# Designing a helical minibinder against a DUF4258 protein

A proline set within a β-strand marks this site on the target, a DUF4258 domain-containing protein from Gammaproteobacteria. Nonpolar side chains lie around it, along with several lysines and arginines.

Target sequence: MSKSEPLTIAEFPLTAKSAKRILRDLAENHTGRVKFSKHARERLEERDITIQQVLCVLKSTSNRFHEGPYQTERGDWKMNVEGIASGESIRVPLTLKRHEDDPQIFIITVINI

The starting minibinder has 63 residues and meets the target with two helices.

Starting sequence: DFREEIEYFREFMEEIERRREEVQRRGGGPEQREELEEIEAEEEEGRDFYRYYLRLLRRRRRE

This is the structural model for those sequences.
Amino acid sequence: MSKSEPLTIAEFPLTAKSAKRILRDLAENHTGRVKFSKHARERLEERDITIQQVLCVLKSTSNRFHEGPYQTERGDWKMNVEGIASGESIRVPLTLKRHEDDPQIFIITVINI
Amino acid sequence: DFREEIEYFREFMEEIERRREEVQRRGGGPEQREELEEIEAEEEEGRDFYRYYLRLLRRRRRE
């Protein structure tokens, strides 16, 4: 029912609060919509950070938006989510792809701070 | 401060170019075409982030 369909980007402009809810829903209930670039997967392996730990950062109520969300000319929303993984602070620059009823998260990399 | 992100994405774009050159050196085929498509998708996303952080840096310096 409601858990079988992802939350959508229905607002304009997308607020940080709404983005956080969407990220949490996708990371918790629709993990197949969270895509990692090859570069991101290599960086995670180098740092011994698992994909599950990144998903936990996206789901966490304690994460912070370092910057964003901001909309690109193509309509996608970019943001930089900060949280803790493996005892280290990380930043996760990501794009929330704007597709009508089919949102996706694309994680381009992970940055240690 | 976004200087770490700017430096990171600058290096990321250089890595993309090296990956593209390597794939092209190996020659064509279905696997190579798929790999090039992946590289192009990552390039698009990385370039968007790079431009975004450069814009934020410029705004902060003028404020």

All structures and binding effects described here are computed, not measured. Mutations are always in the binder, and each design is built on and compared with the best design so far.

## Helix 1 and the target's strands

Phe2→Tyr is predicted to be tolerated, with binding about unchanged. Both rings lie against target Glu67, and the new hydroxyl adds a hydrogen bond to it without evident benefit. The starting design stays.

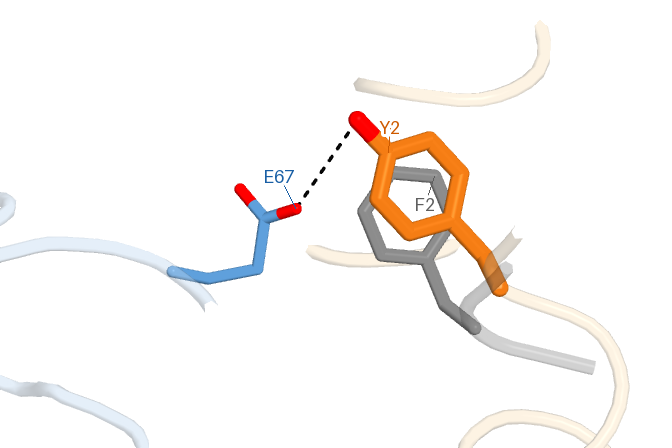
Phe2→Tyr beside target Glu67, with the old side chain in gray, the new one in orange and target residues in blue. Here and below, any dashes link polar atoms that lie close in one sampled model; the text counts only contacts that most of the models share.

With Glu5→Arg and Tyr53→Gln together, computed binding goes down sharply. Before the change, both residues hydrogen-bond to target Asn80, and Glu5 also forms a salt bridge with target Arg91 and touches Ile111. The variant cannot be placed reliably. Repulsion between the arginines and loss of the tyrosine ring are both plausible causes, and neither mutation is kept.

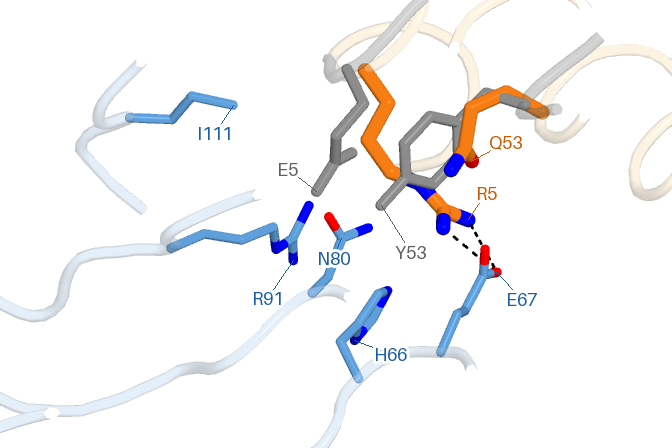
Glu5→Arg and Tyr53→Gln near target His66, Glu67, Asn80, Arg91 and Ile111.

Glu5→Met is predicted to bind better and becomes the best design so far. Methionine gives up the bonds to target Asn80 and Arg91 but stays against Ile111, while binder Arg19 gains contact with target Lys38. A flexible nonpolar chain may suit this spot because, unlike a carboxylate, it costs little to remove from water.

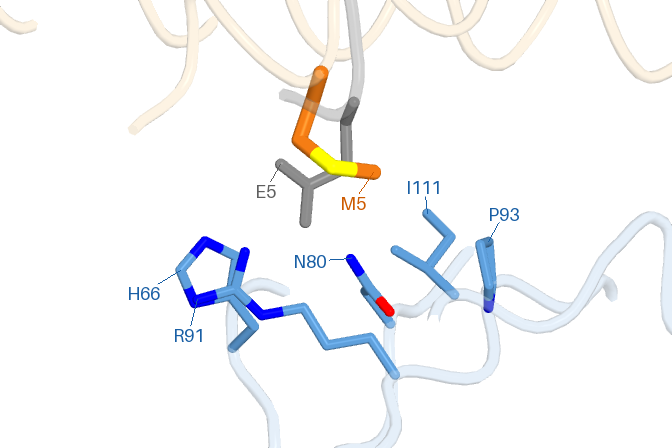
Glu5→Met among target His66, Asn80, Arg91, Pro93 and Ile111.

Phe9→Asn is predicted to weaken binding, so Phe9 stays. The ring rests on target Pro93 and Ile108, whereas asparagine only grazes Ile108. Binder Tyr8 also loses its hydrogen bonds to target His39 and Thr109. A short polar side chain probably covers this nonpolar patch poorly.

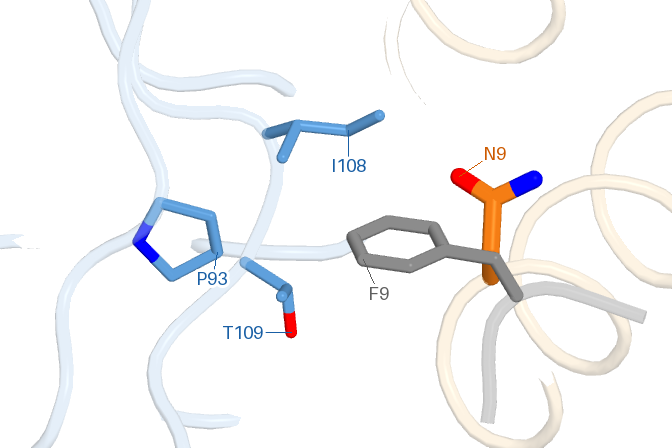
Phe9→Asn with target Pro93, Ile108 and Thr109.

## The basic patch and the target's helix

The design combining Glu44→Gln, Glu45→Asn and Arg55→Val underperforms badly in silico and is dropped. In its parent, Glu44 pairs with target Arg74, and Glu45 bridges target Lys78 and Lys97 while hydrogen-bonding to Thr95. Arg55 has no stable partner. Neutralizing two acids that face a positive surface is the likely cause, but the new contacts are uncertain and no mutation is isolated.

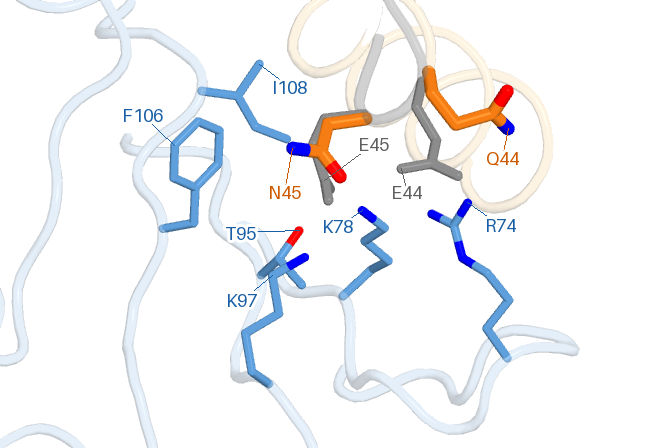
Glu44→Gln and Glu45→Asn with target Arg74, Lys78, Thr95 and Lys97.

Tyr8→Phe with Glu15→Val leaves computed binding about level and is not carried forward. Phe8 loses the hydroxyl's hydrogen bonds but lies against target His39, Ile108 and Thr109. Val15 removes a negative charge near the target's Glu42 and touches its Lys38 and His39. Salt bridges appear elsewhere, while binder Phe9 leaves target Pro93 and Ile108, so gains and losses may cancel.

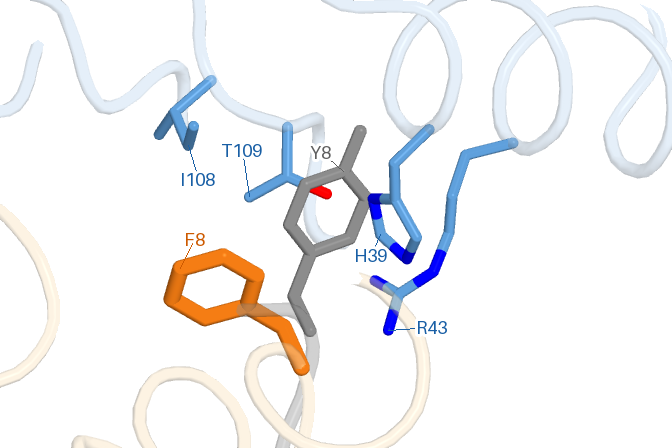
Tyr8→Phe near target His39, Arg43, Ile108 and Thr109, with the old binder laid onto the new pose.

Phe12→Trp plus Glu44→Lys is predicted to be damaging, and both are discarded. Tryptophan keeps the contacts with target His39 and Ile108 and adds a hydrogen bond to His39. Lys44 replaces the salt bridge to target Arg74 with a like charge nearby. Repulsion is the more visible explanation, although the bulkier ring may contribute.

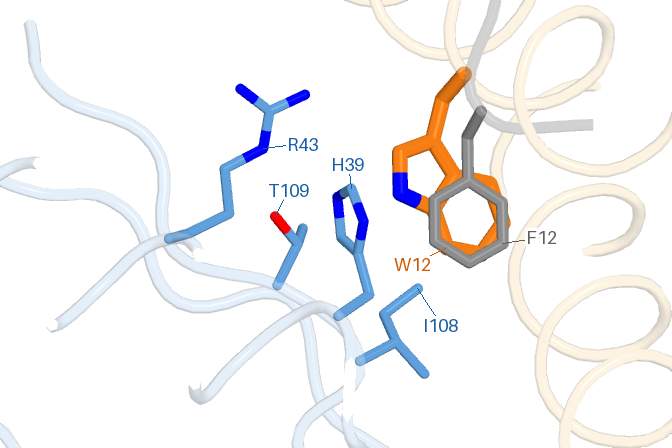
Phe12→Trp beside target His39, Arg43, Ile108 and Thr109.

Phe12→His, Glu42→Gln and Arg59→Lys give a design that is predicted to bind far worse and is set aside. Beforehand, Phe12 covers target His39 and Ile108, binder Glu42 touches target Ser37 and hydrogen-bonds to the Lys38 backbone, and Arg59 makes no lasting contact. No dependable bound arrangement emerges, so a more polar ring and a disturbed backbone bond are only candidate reasons.

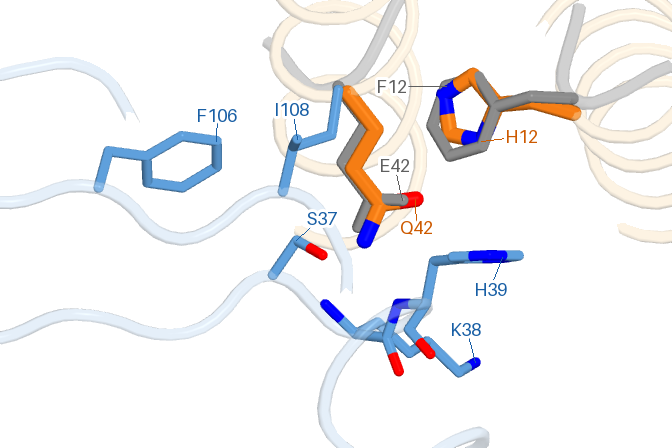
Glu42→Gln and Phe12→His near target Ser37, Lys38, His39 and Ile108, with the variant laid onto the earlier design's pose.

After Tyr8→His, Glu15→Gln and Tyr52→Gln, computed binding falls steeply, and none is retained. Tyr8 normally meets target His39, Thr109 and Ile111, Glu15 sits near the target's Glu42, and Tyr52 leans on target Glu67 and Tyr70. The variant's position is unresolved, but replacing both tyrosines may remove too much contact surface.

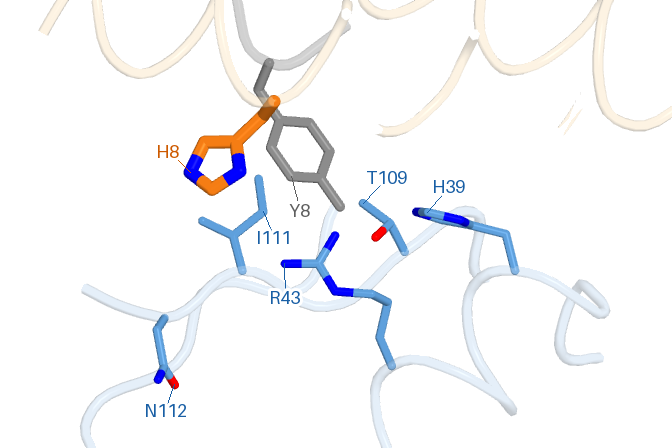
Tyr8→His with target His39, Arg43, Thr109, Ile111 and Asn112.

## Helix 2 along target Glu67 to Lys78

Asp48→Tyr underperforms in silico, so Asp48 remains. The aspartate forms salt bridges with target Arg74 and Lys78. Tyrosine touches target Thr72 and Lys78 but offers no charge, and binder Tyr52 loses contact with target Glu67. Added bulk seems a poor substitute for charge pairing here.

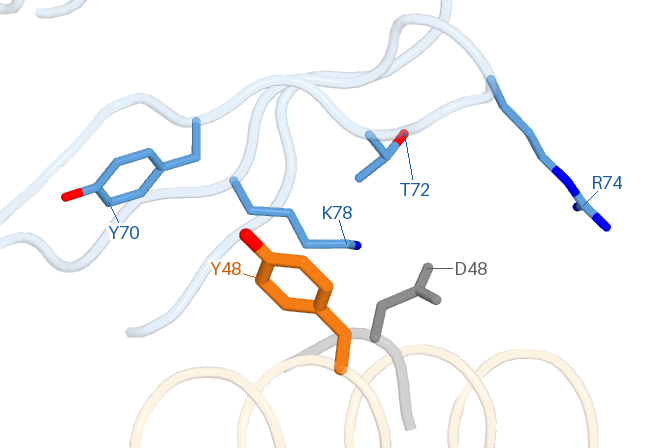
Asp48→Tyr among target Tyr70, Thr72, Arg74 and Lys78.

Glu44→Asp with Tyr52→His is predicted to strengthen binding, and both join Met5 in the best design so far. The shorter Asp44 no longer holds target Arg74. His52 preserves the ring contacts with target Glu67 and Tyr70 and adds a hydrogen bond to Glu67. Elsewhere, binder Met5 reaches target Arg91, Phe49 reaches target Met79, and Tyr53 hydrogen-bonds to target His66, although Tyr8 loses its bond to target His39 and Asp48 its bridge to target Lys78. Histidine may let the helix settle more favorably, but the credit belongs to the pair.

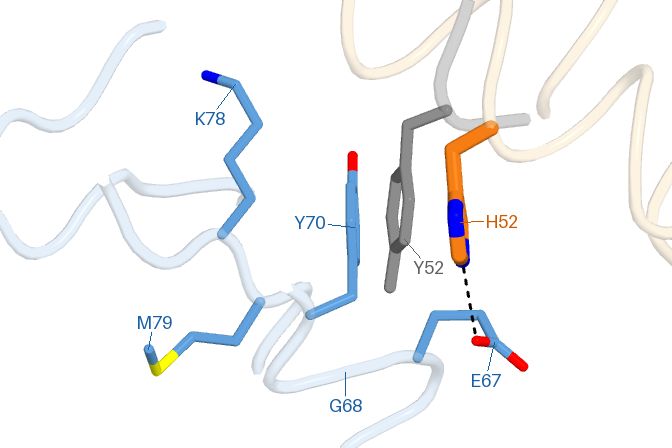
Tyr52→His beside target Glu67, Gly68, Tyr70, Lys78 and Met79.

## The margins of the interface

Together, Glu11→Gly, Glu14→Arg and Arg18→Gln are predicted to be advantageous, and all are carried forward. None of these positions contacts the target steadily before or after, so direct contacts do not explain the result. The effect may be indirect: binder Phe12 gains contact with target Thr109, Glu45 gains a salt bridge to target Arg74, and the charge of Arg19 is no longer close to target Lys38. Binder Glu42, however, loses its backbone hydrogen bond.

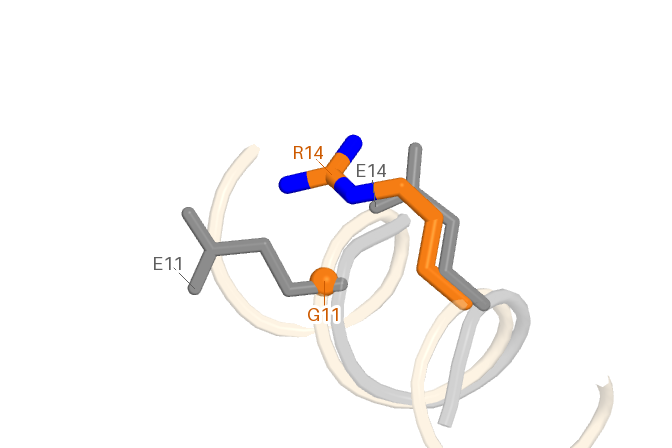
Glu11→Gly and Glu14→Arg, with no target residue near enough to be drawn.

Phe2→Tyr, Asp44→Glu and Asp48→Glu are predicted to be tolerated but bring no clear gain, and they are not adopted. Neither ring at position 2 now holds the target. Glu44 recovers the salt bridge to target Arg74, while Glu48 pairs with target Lys78 in place of Arg74. The basic patch appears to accept more than one arrangement of acids.

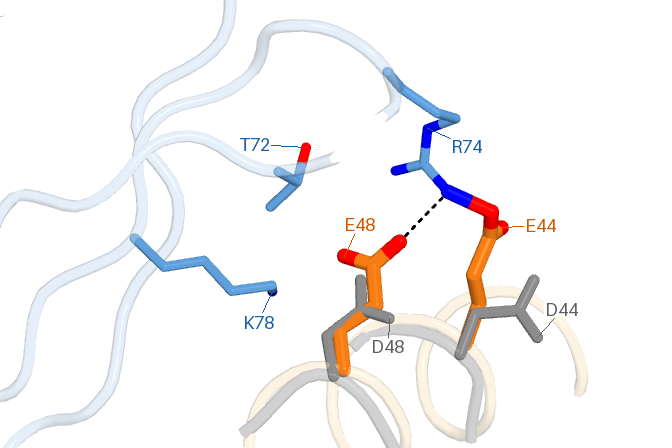
Asp48→Glu and Asp44→Glu facing target Thr72, Arg74 and Lys78.

## The contact faces of both helices

With the reversion Met5→Glu, computed binding goes down, so methionine stays. Glutamate forms a salt bridge with target Arg91 and a hydrogen bond to His66, but gives up methionine's contact with Ile111. Binder Tyr53 loses target His66 and Phe49 loses target Met79, even as binder Glu42 gains hydrogen bonds. This supports the inference that nonpolar contact is worth more than charge pairing at position 5.

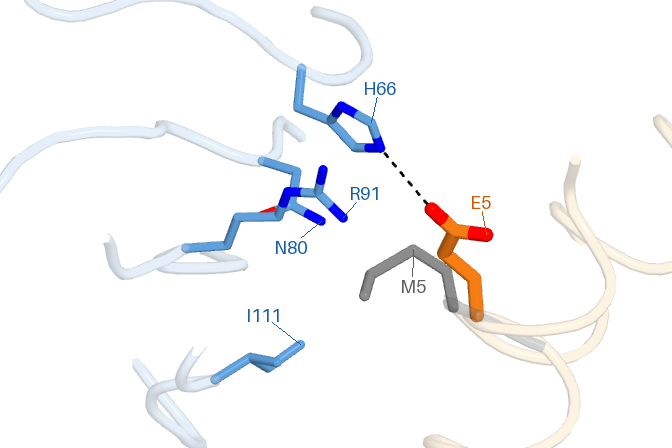
Met5→Glu with target His66, Asn80, Arg91 and Ile111.

Phe12→Thr combined with Asp48→Tyr is predicted to be severely damaging and is dropped. It removes a ring from target His39, Ile108 and Thr109 and an acid from target Arg74, leaving no trustworthy model of the complex. Asp48→Tyr alone costs less in an earlier background, which suggests that losing Phe12 adds to the harm.

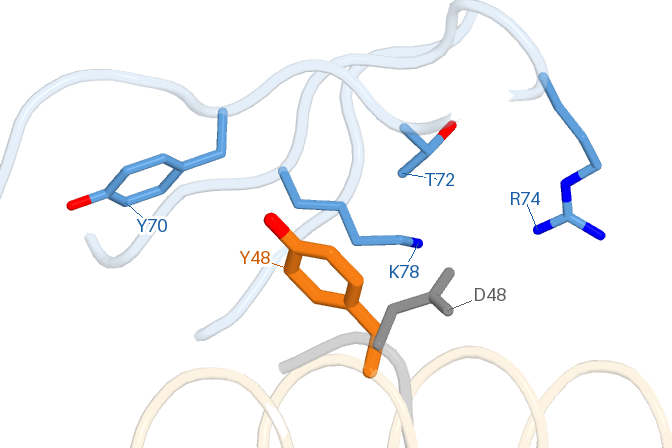
Asp48→Tyr near target Tyr70, Thr72, Arg74 and Lys78.

The design with Tyr8→Glu, Phe9→Trp and Arg19→Trp is predicted to bind worse and is not kept. Glu8 still touches target Ile111 but loses both the contact and the hydrogen bond with Thr109. Trp9 extends from target Pro93 to Ile108 and Thr109, and Trp19 stays against target Lys38. Losing the ring at position 8 may outweigh that wider coverage, though the effects cannot be separated.

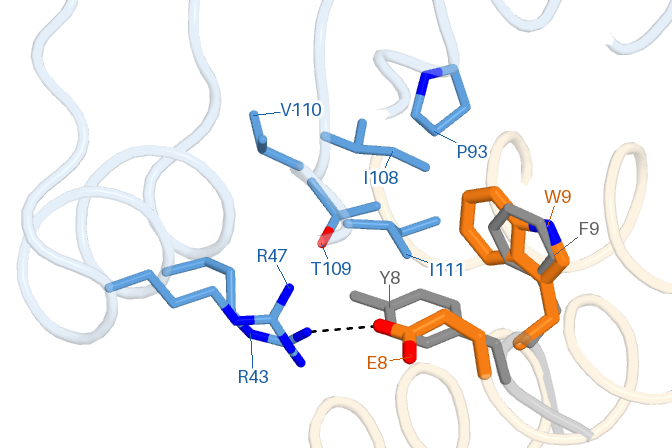
Tyr8→Glu and Phe9→Trp among target Pro93, Ile108, Thr109 and Ile111.

Asp48→Tyr paired with His52→Gly is predicted to weaken binding greatly, and neither is retained. Tyr48 spreads over target Thr72, Glu73, Arg74 and Lys78 but forfeits the salt bridge to Arg74. Gly52 loses target Glu67 and only brushes Tyr70. Removing the ring probably compounds the lost charge, and glycine may also loosen the helix.

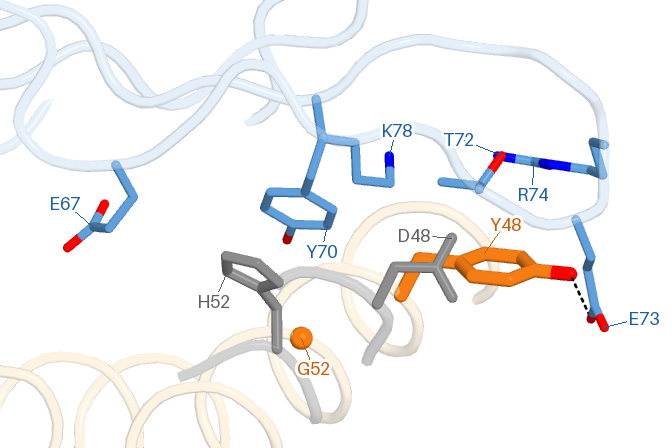
Asp48→Tyr and His52→Gly with target Glu67, Tyr70, Thr72, Glu73, Arg74 and Lys78.

## The whole interface

The best design overall carries Glu5→Met, Glu11→Gly, Glu14→Arg, Arg18→Gln, Glu44→Asp and Tyr52→His. It is predicted to bind far better than the start, and its interface is modelled with confidence.

Final sequence: DFREMIEYFRGFMREIEQRREEVQRRGGGPEQREELEEIEAEEDEGRDFYRHYLRLLRRRRRE

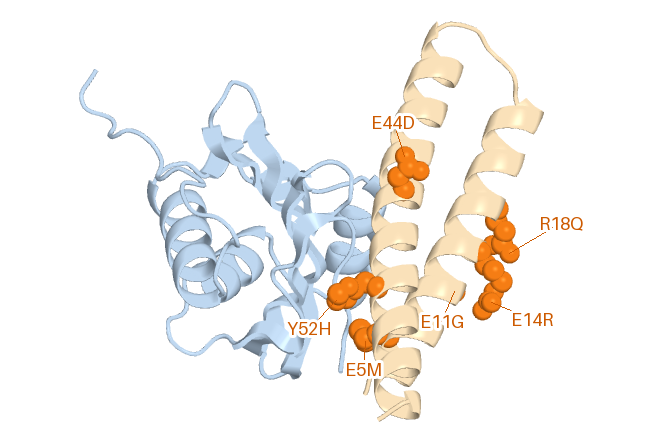
The final complex, with the target in pale blue, the binder in pale orange and side chains that differ from the start as orange spheres.

The predictions favor a nonpolar, largely aromatic center. Binder Met5 lies against target Arg91 and Ile111, while the binder's rings at positions 8, 9, 12 and 49 cover target His39, Pro93, Ile108 and Thr109. Position 8 appears to accept phenylalanine as well as tyrosine, and the case for Phe49 rests on contacts alone.

On helix 2, they favor acids at positions 45 and 48, facing target Arg74, Lys78 and Lys97, although a salt bridge from position 44 seems dispensable. They also favor rings that can hydrogen-bond, His52 and Tyr53, beside target His66, Glu67, Tyr70 and Asn80.

The clearest things to avoid, each predicted from a single mutation, are glutamate at position 5, asparagine at 9 and tyrosine at 48. Combined mutations argue less directly against positive charge at 5 or 44, neutralizing the acids at 44 and 45, and smaller or more polar replacements at 8, 12 and 53. They also disfavor removing the ring at 52.